Side-chain substitutions in a minibinder against a Capnocytophaga glycosyl transferase

The site on this family 2 glycosyl transferase from Capnocytophaga consisted largely of loops, with hydrophobic side chains lying among charged ones. A binder had to cover the oily groups without stranding the charges. All structures, and every gain, loss or tie reported here, were computed rather than measured.

Target sequence: MKTTLLITTYNRPDALELCLMSVLRQTHLPDEVLIADDGSTANTKELIDTYRTKFPIPVIHIWHEDKGFRRTVILNRAFLVAKGDYIIQVDGDLILGRHFIADHINFAKEKCIAKGRRVCLSQKETDRLLKEKSLKVSIFLQGTTMREHGIRIPFYNQLFSPKEKATGDGVGGGNMAYWKADALAINGYNMDIQGWGPEDWEFAQRLVHFGCKQRKLKFGAIQFHLEHNTYPKQPTEAHLRMVEELKKNKNIRCTNGVEQINNLIEQVKIYE

Starting 69-residue binder: MLELDYDYTPEEAAKDLKEIIKTTNDPDAIAFIIIYLIENGAISDEELRKAIKRLNEVREEVLKEEEKQ

The two are predicted to dock like this:
Amino acid sequence: MKTTLLITTYNRPDALELCLMSVLRQTHLPDEVLIADDGSTANTKELIDTYRTKFPIPVIHIWHEDKGFRRTVILNRAFLVAKGDYIIQVDGDLILGRHFIADHINFAKEKCIAKGRRVCLSQKETDRLLKEKSLKVSIFLQGTTMREHGIRIPFYNQLFSPKEKATGDGVGGGNMAYWKADALAINGYNMDIQGWGPEDWEFAQRLVHFGCKQRKLKFGAIQFHLEHNTYPKQPTEAHLRMVEELKKNKNIRCTNGVEQINNLIEQVKIYE
Amino acid sequence: MLELDYDYTPEEAAKDLKEIIKTTNDPDAIAFIIIYLIENGAISDEELRKAIKRLNEVREEVLKEEEKQ
Repeated sequence: MKTTLLITTYNRPDALELCLMSVLRQTHLPDEVLIADDGSTANTKELIDTYRTKFPIPVIHIWHEDKGFRRTVILNRAFLVAKGDYIIQVDGDLILGRHFIADHINFAKEKCIAKGRRVCLSQKETDRLLKEKSLKVSIFLQGTTMREHGIRIPFYNQLFSPKEKATGDGVGGGNMAYWKADALAINGYNMDIQGWGPEDWEFAQRLVHFGCKQRKLKFGAIQFHLEHNTYPKQPTEAHLRMVEELKKNKNIRCTNGVEQINNLIEQVKIYE
Repeated sequence: MLELDYDYTPEEAAKDLKEIIKTTNDPDAIAFIIIYLIENGAISDEELRKAIKRLNEVREEVLKEEEKQ
């Protein structure tokens, strides 16, 4: 099984640096790193180019011009470049645990979506780690939430079979894994969804309609989220209605997805 | 056995794990934390009694939720 670690990023090179440092320390490297860049300025490319020389595996950087928050678009562009069979998807503002890749590989199952979890670091811990360029995380600090998600229990998922659920509910965009062939079969991400929203819920729900099951990866694939916003974001009523309508109509393929990527006329660059 | 997926001393880990016992709703997390703390000599008799009480409370809450479904 060839693996692609798919990292999304936009104009946060200090956080991306910690993410890339944490990939270098993996007990099992992915077969490639693919950085899906939603239009960052040149200092992000400079960072990626610097780190590419440190990796013993390909580090591919796909970039399109900045036209706002178009995460669905850059993810669909990434699917067409990815050479892995299995996609391990993360945000570029995470520190990955040392076994993150290995744990996802060991959890992989045909026709399944793996959903991992995250520890949400406080702003204070985030600022310290960024300033020090440090991967040494403490999960007990004030303001850090979901701290139990930092616990790893080897063989837990082999001893305790995860439930398989026919729902896209509970999927979060920063710790998810799935088969590239399944993602392409549903026409990728729905590019009608722009900005911060339910794109991962909608994507996962269409995978379920295609016949996939969601499996929660507990006590493995550990990650720590670096805080960057002062206000928490919650699903809007429009987001909730979109997901409920999708559950009723059972659509598998979106109409504006990966197959429609060439309808977009814009600058795209791929650095290898 | 339970690991924290980065370099911590047993003392640093024990401090973090004791806080998790107080807040998690996952009885498996509590059970594996207790085992880790015992193996590393990082839990007093009084702390252990409190942790076992917490484990039993969380298990009862999980059973009640399963009965509602």

Each mutant was made from, and compared with, the best design so far, called the template. Residues belong to the binder unless attributed to the target.

The first mutant combined Leu2 to His with Tyr8 to Phe, both in the N-terminal loop. Leu2 had rested on target Ile151, while Tyr8 had no steady partner. It scored far below the template. No reliable pose emerged, but polar histidine may have suited the isoleucine poorly.

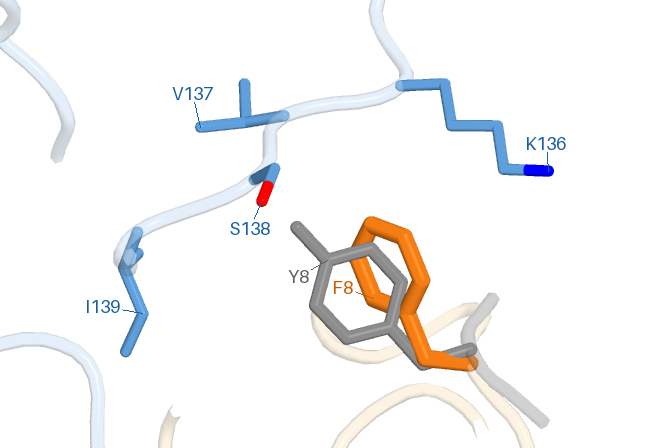
Tyr8 to Phe overlaid on the earlier pose near target Val137 and Ser138, with the old side chain gray, the new orange and target residues blue. These views use one predicted model apiece and draw its polar contacts as dashes; the text follows the consensus of the predictions, so the two can differ.

Leu4 to Asn and Asp5 to Asn altered the same loop. Leu4 had touched target Ile151, and Asp5 had lain against target Gly97 and Arg98, hydrogen bonding to the arginine's backbone. The predicted effect was strongly negative. The placement was uncertain, and losing either hydrophobic cover or negative charge could have been responsible.

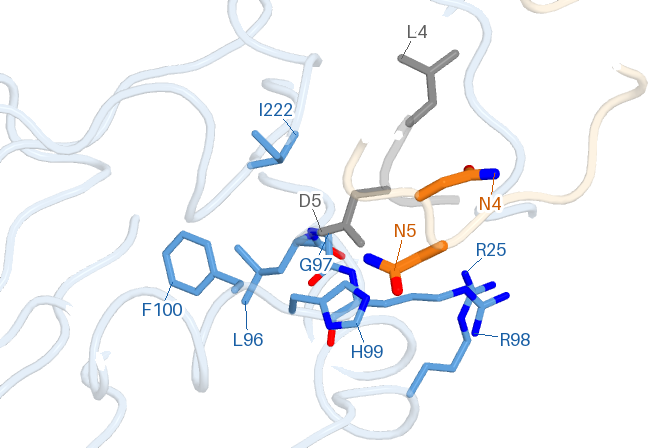
Leu4 to Asn and Asp5 to Asn overlaid on the earlier pose near target Gly97 and Arg98.

In helix 2, Phe32 to Leu accompanied Ile33 to Phe. Phe32 had met target Ile153, Tyr156 and Phe160, and Ile33 target Ile151. This mutant underperformed badly in silico and had no dependable pose. Shrinking one side chain while enlarging its neighbour possibly spoiled the fit.

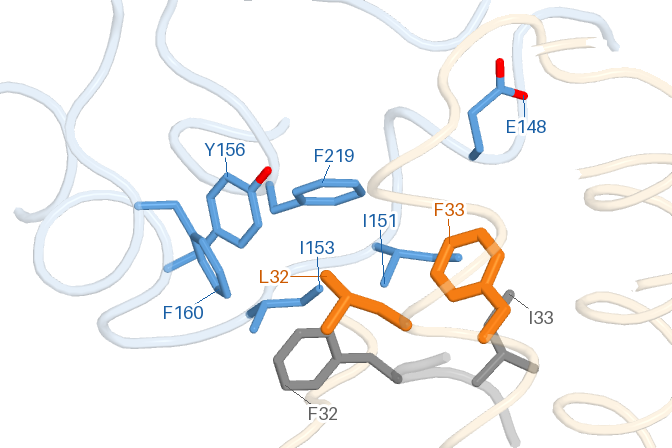
Phe32 to Leu and Ile33 to Phe with target Ile151, Ile153, Tyr156 and Phe160.

Asp5 to Asn was then paired with Tyr6 to Val, replacing a loop ring that had touched target Val137 and Phe224. The mutant scored below the template. Asn5 now met target Phe224 and Val6 target Arg98, and the hydrogen bond from position 5 was gone, suggesting that the loop had shifted unfavorably.

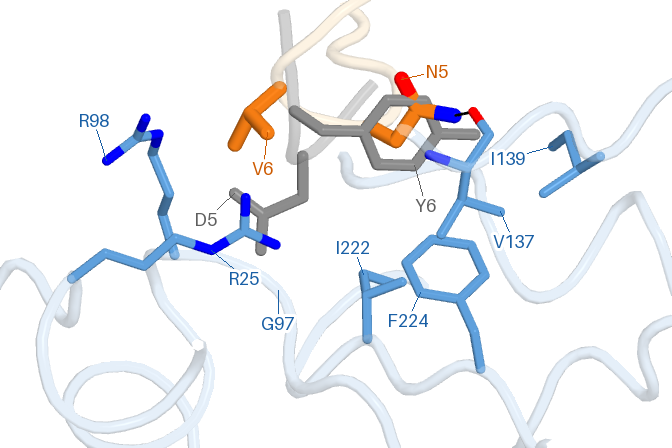
Asp5 to Asn and Tyr6 to Val with target Arg98, Val137 and Phe224.

Leu4 to Gly removed a side chain from target Ile151, and Glu19 to Pro changed a helix 1 residue with no steady contact. The predicted effect was sharply negative, with no trustworthy pose. Glycine may have loosened the loop, or proline disrupted the helix.

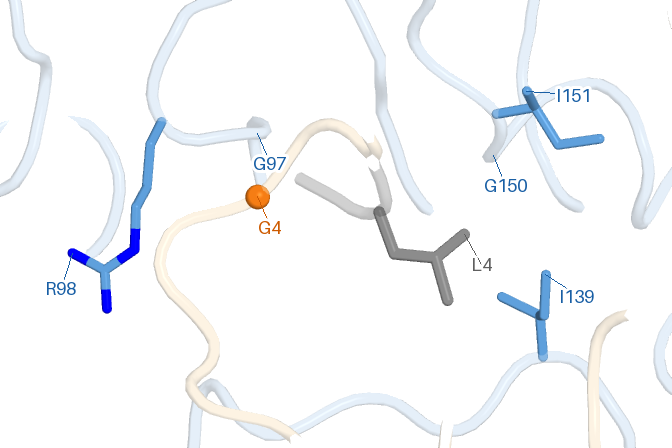
Leu4 to Gly overlaid on the earlier pose near target Ile151.

Leu2 to Met, beside target Ile151, came with Lys15 to Ala, at a helix 1 position lacking a regular partner. The pair underperformed in silico. Met2 still reached the isoleucine, but Phe32 lost target Phe160, and the local contacts offered no clear explanation.

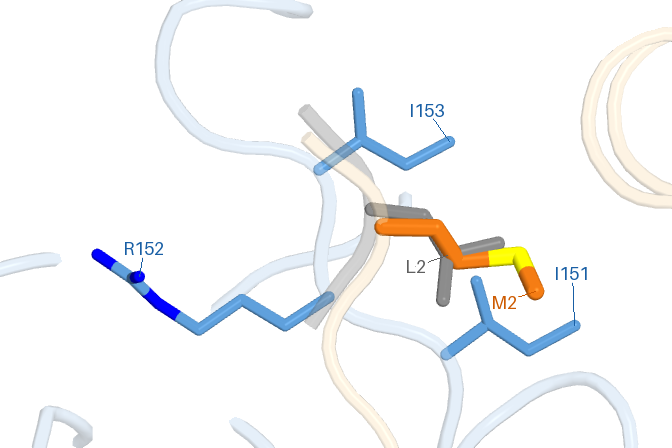
Leu2 to Met with target Ile151, Arg152 and Ile153.

Lys15 to Arg and Ile20 to Val both lay in helix 1, where Ile20 had leaned on target Arg147 and Glu148. The mutant scored about level with the template and was not adopted. Val20 kept both partners and Arg15 reached target Phe140, so these conservative substitutions were apparently tolerated.

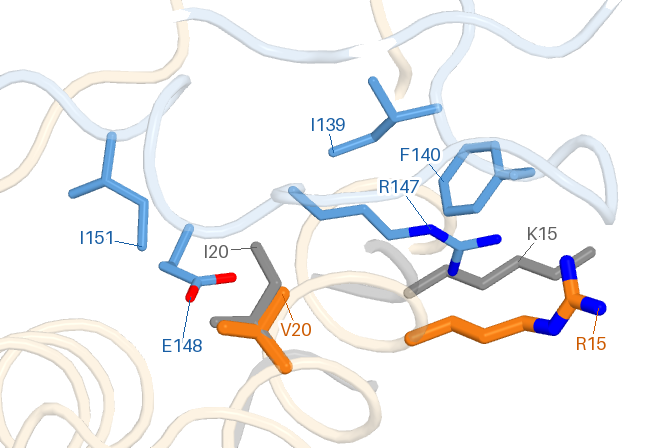
Lys15 to Arg and Ile20 to Val with target Phe140, Arg147 and Glu148.

Asp5 to Glu lengthened the acid beside target Gly97 and Arg98, while Ala29 to Leu enlarged a helix 2 residue touching target Phe219. This mutant scored above the template and replaced it. Glu5 formed salt bridges with target Arg25 and Arg98, and Leu29 extended to target Glu148 and Ile151. Greater reach probably helped at one or both positions.

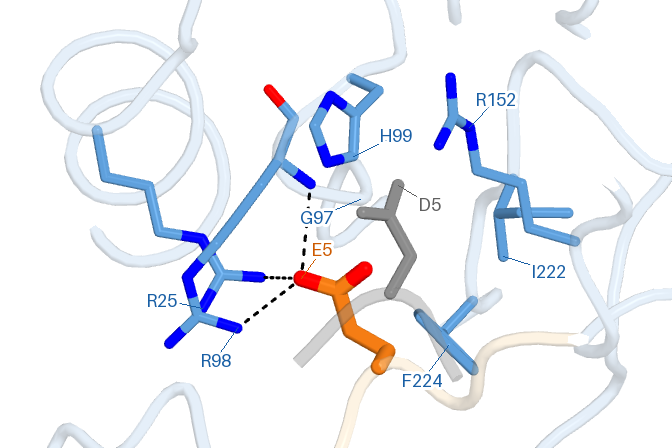
Asp5 to Glu with target Arg25, Gly97, Arg98 and Phe224.

Tyr6 to Phe was combined with Asp16 to Phe in helix 1. Tyr6 had by then been touching target Lys136 and Val137, and Asp16 target Phe140. The predicted effect was positive, and both were carried forward. Phe6 settled among target Val137, Ile139, Arg147, Gly150 and Phe224, while Phe16 covered target Ile139, Phe140, Arg147 and Ile151. Trading a hydroxyl and a charge for nonpolar rings likely suited this largely hydrophobic patch.

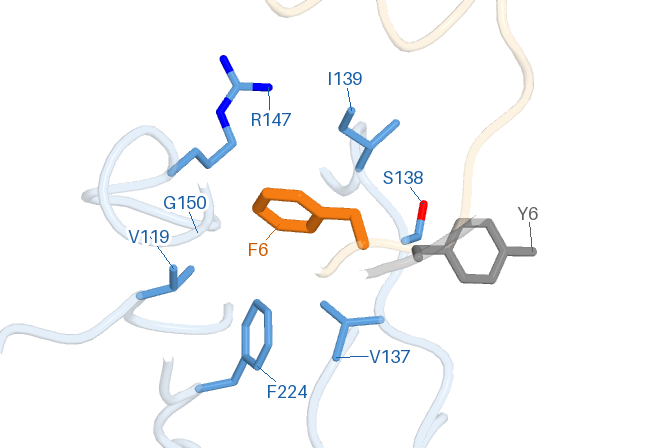
Tyr6 to Phe with target Val137, Ile139, Gly150 and Phe224.

Asp7 to Glu was tested with Leu29 to Ala. Asp7, in the loop, had touched target Lys136 and bonded backbone to backbone with target Val137, while Leu29 had spanned target Glu148, Ile151 and Phe219. The mutant scored below the template. Glu7 added a backbone bond to target Ile139, but Ala29 retained only the phenylalanine, so lost packing was the likelier cause.

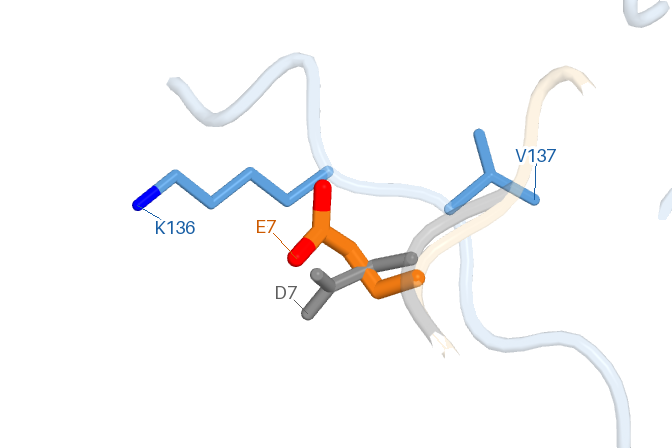
Asp7 to Glu with target Lys136 and Val137.

Phe6 to Ile and Phe16 to Met replaced the rings on the patch around target Ile139. The result underperformed in silico. Ile6 lost target Arg147 and Gly150, though it gained target Phe140, and Met16 lost target Arg147 and Ile151. Hydrophobicity without a ring's breadth seemed insufficient at one or both sites.

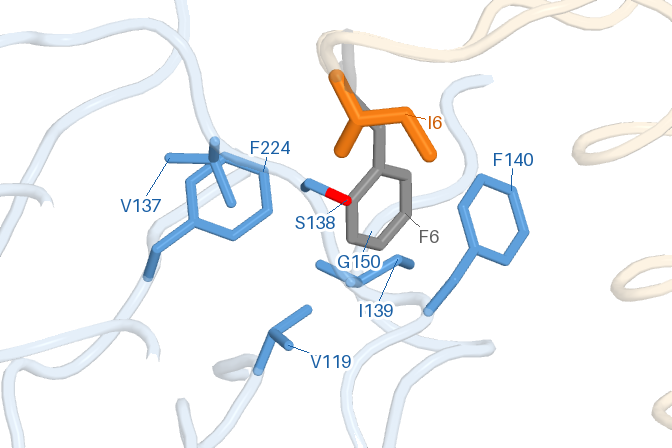
Phe6 to Ile with target Val137, Ile139, Phe140 and Phe224.

Glu5 to Leu was joined by Ile20 to His. Glu5 had hydrogen bonded to the backbone of target Arg98, and Ile20 had contacted target Glu148 and Ile151. The mutant scored far below the template. Leu5 lay against target Arg152 and Ile222 without that bond, while His20 hydrogen bonded to the glutamate but left the isoleucine. Removing an acid from among arginines, or adding polarity at position 20, was plausibly costly.

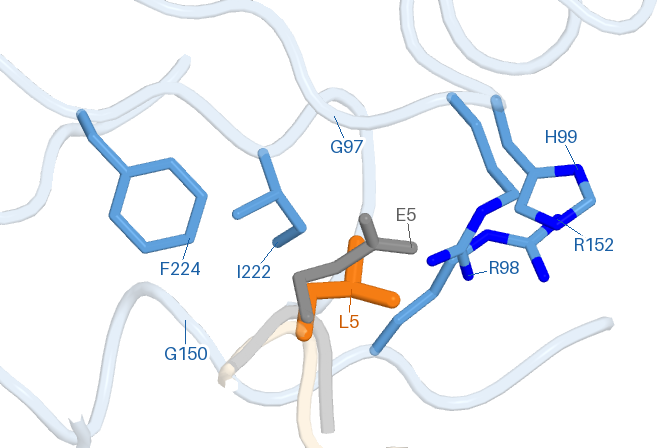
Glu5 to Leu with target Arg98, Arg152 and Ile222.

Glu3 to Ala and Phe6 to Leu both fell in the loop. Glu3 had formed a salt bridge with target Arg152 and touched target Pro154, and Phe6 had reached target Arg147 and Gly150. The predicted effect was negative. All these contacts disappeared, although Ala3 kept a backbone bond to target Arg152. Either the missing charge or the missing ring could have accounted for the decline.

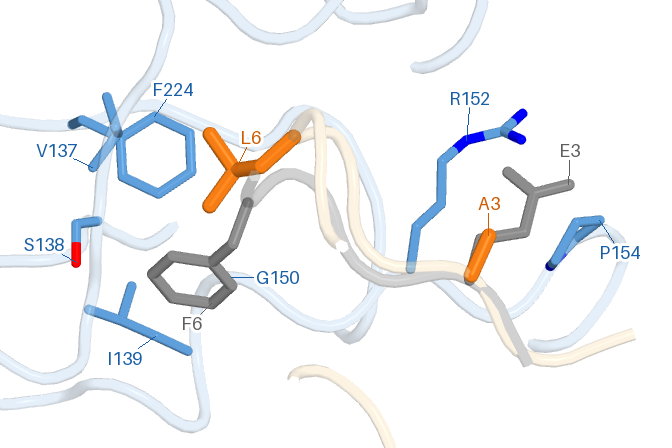
Glu3 to Ala and Phe6 to Leu with target Val137, Ile139, Arg152 and Pro154.

Asp7 to Glu, beside target Lys136 and Val137, returned with Ala31 to Leu, at a helix 2 position with no steady contact. This mutant outperformed the template in silico and succeeded it. Glu7 added packing against target Val137, and Glu66 in helix 3 gained a salt bridge with target Lys163. Leu31 remained without a partner, so any contribution was presumably indirect. Glu7's presence here strengthened the case that Ala29 had caused the earlier decline.

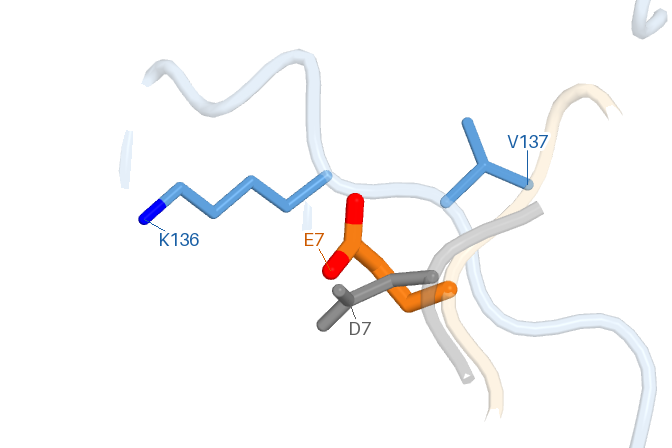
Asp7 to Glu with target Lys136 and Val137.

Glu5 to Trp was paired with Ile20 to His. Glu5 now had a salt bridge with target Arg152 alongside its bond to target Arg98, and Ile20 touched target Glu148. The predicted effect was strongly negative. His20 kept its partner, but Trp5 moved onto target Val137, Arg147, Gly150 and Phe224, while Phe6 lost target Val137, Phe140 and Gly150. Tryptophan apparently displaced its neighbour, although His20, shared with the Leu5 mutant, may also have been at fault.

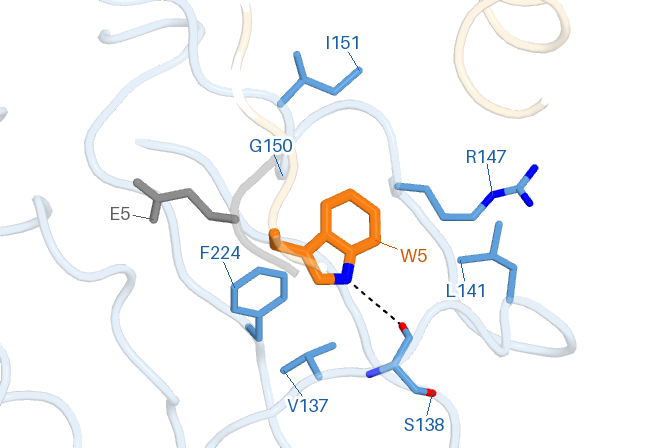
Glu5 to Trp with target Val137, Arg147, Gly150 and Phe224.

Phe6 to Asn and Phe16 to Tyr made both residues over target Ile139 and Phe140 more polar. The mutant scored below the template. Tyr16 kept its contacts and hydrogen bonded to the backbone of target Arg147, whereas Asn6 left the patch for target Lys136 and the backbone of target Val137. The vacated hydrophobic surface was the more probable cause.

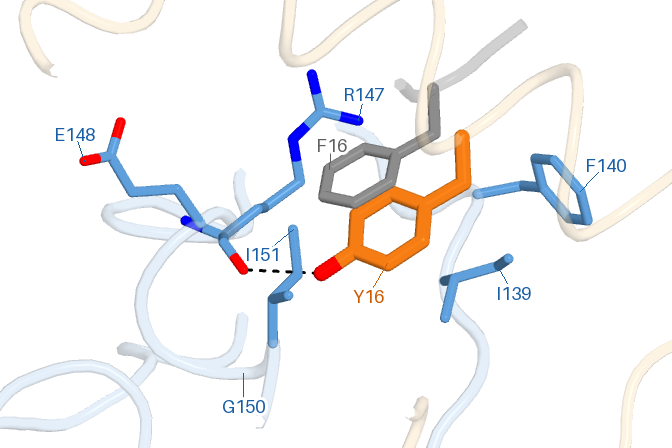
Phe16 to Tyr with target Ile139, Phe140, Arg147 and Ile151.

The best design overall carried Glu5, Phe6, Glu7, Phe16, Leu29 and Leu31. It scored far above the starting binder, and its interface was predicted with confidence.

Final binder: MLELEFEYTPEEAAKFLKEIIKTTNDPDLILFIIIYLIENGAISDEELRKAIKRLNEVREEVLKEEEKQ

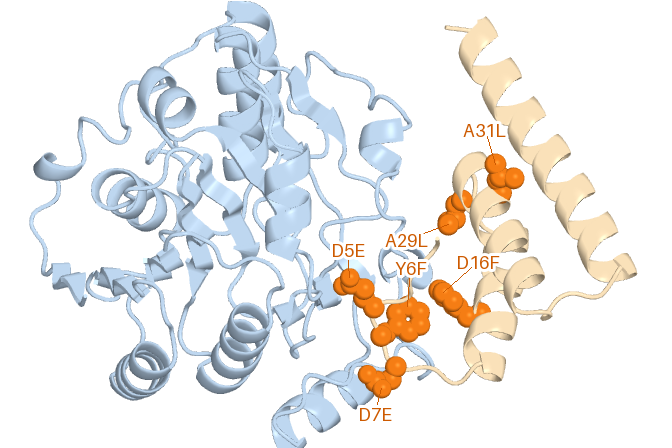
The final complex, with the target pale blue, the binder pale orange and side chains differing from the start as orange spheres.

Because substitutions came in pairs, preferences at single positions remained inferences. The predictions favored a hydrophobic centre: phenylalanines at binder positions 6 and 16 over the patch around target Ile139 and Phe140, leucines at 2, 4 and 29 against target Ile151, and Phe32 on target Ile153, Tyr156 and Phe160. They favored acids around it, notably Glu3 and Glu5 near target Arg152 and Arg98, with modelled salt bridges also linking Glu19, Asp26 and Glu66 to target Arg147, Lys218 and Lys163. Position 20 accepted isoleucine or valine. The combinations to avoid were those that removed the acid at 5, the ring at 6 or the bulk at 29, stripped hydrophobic side chains from 2 or 4, reshaped 32 and 33, or placed histidine at 20 or proline in helix 1.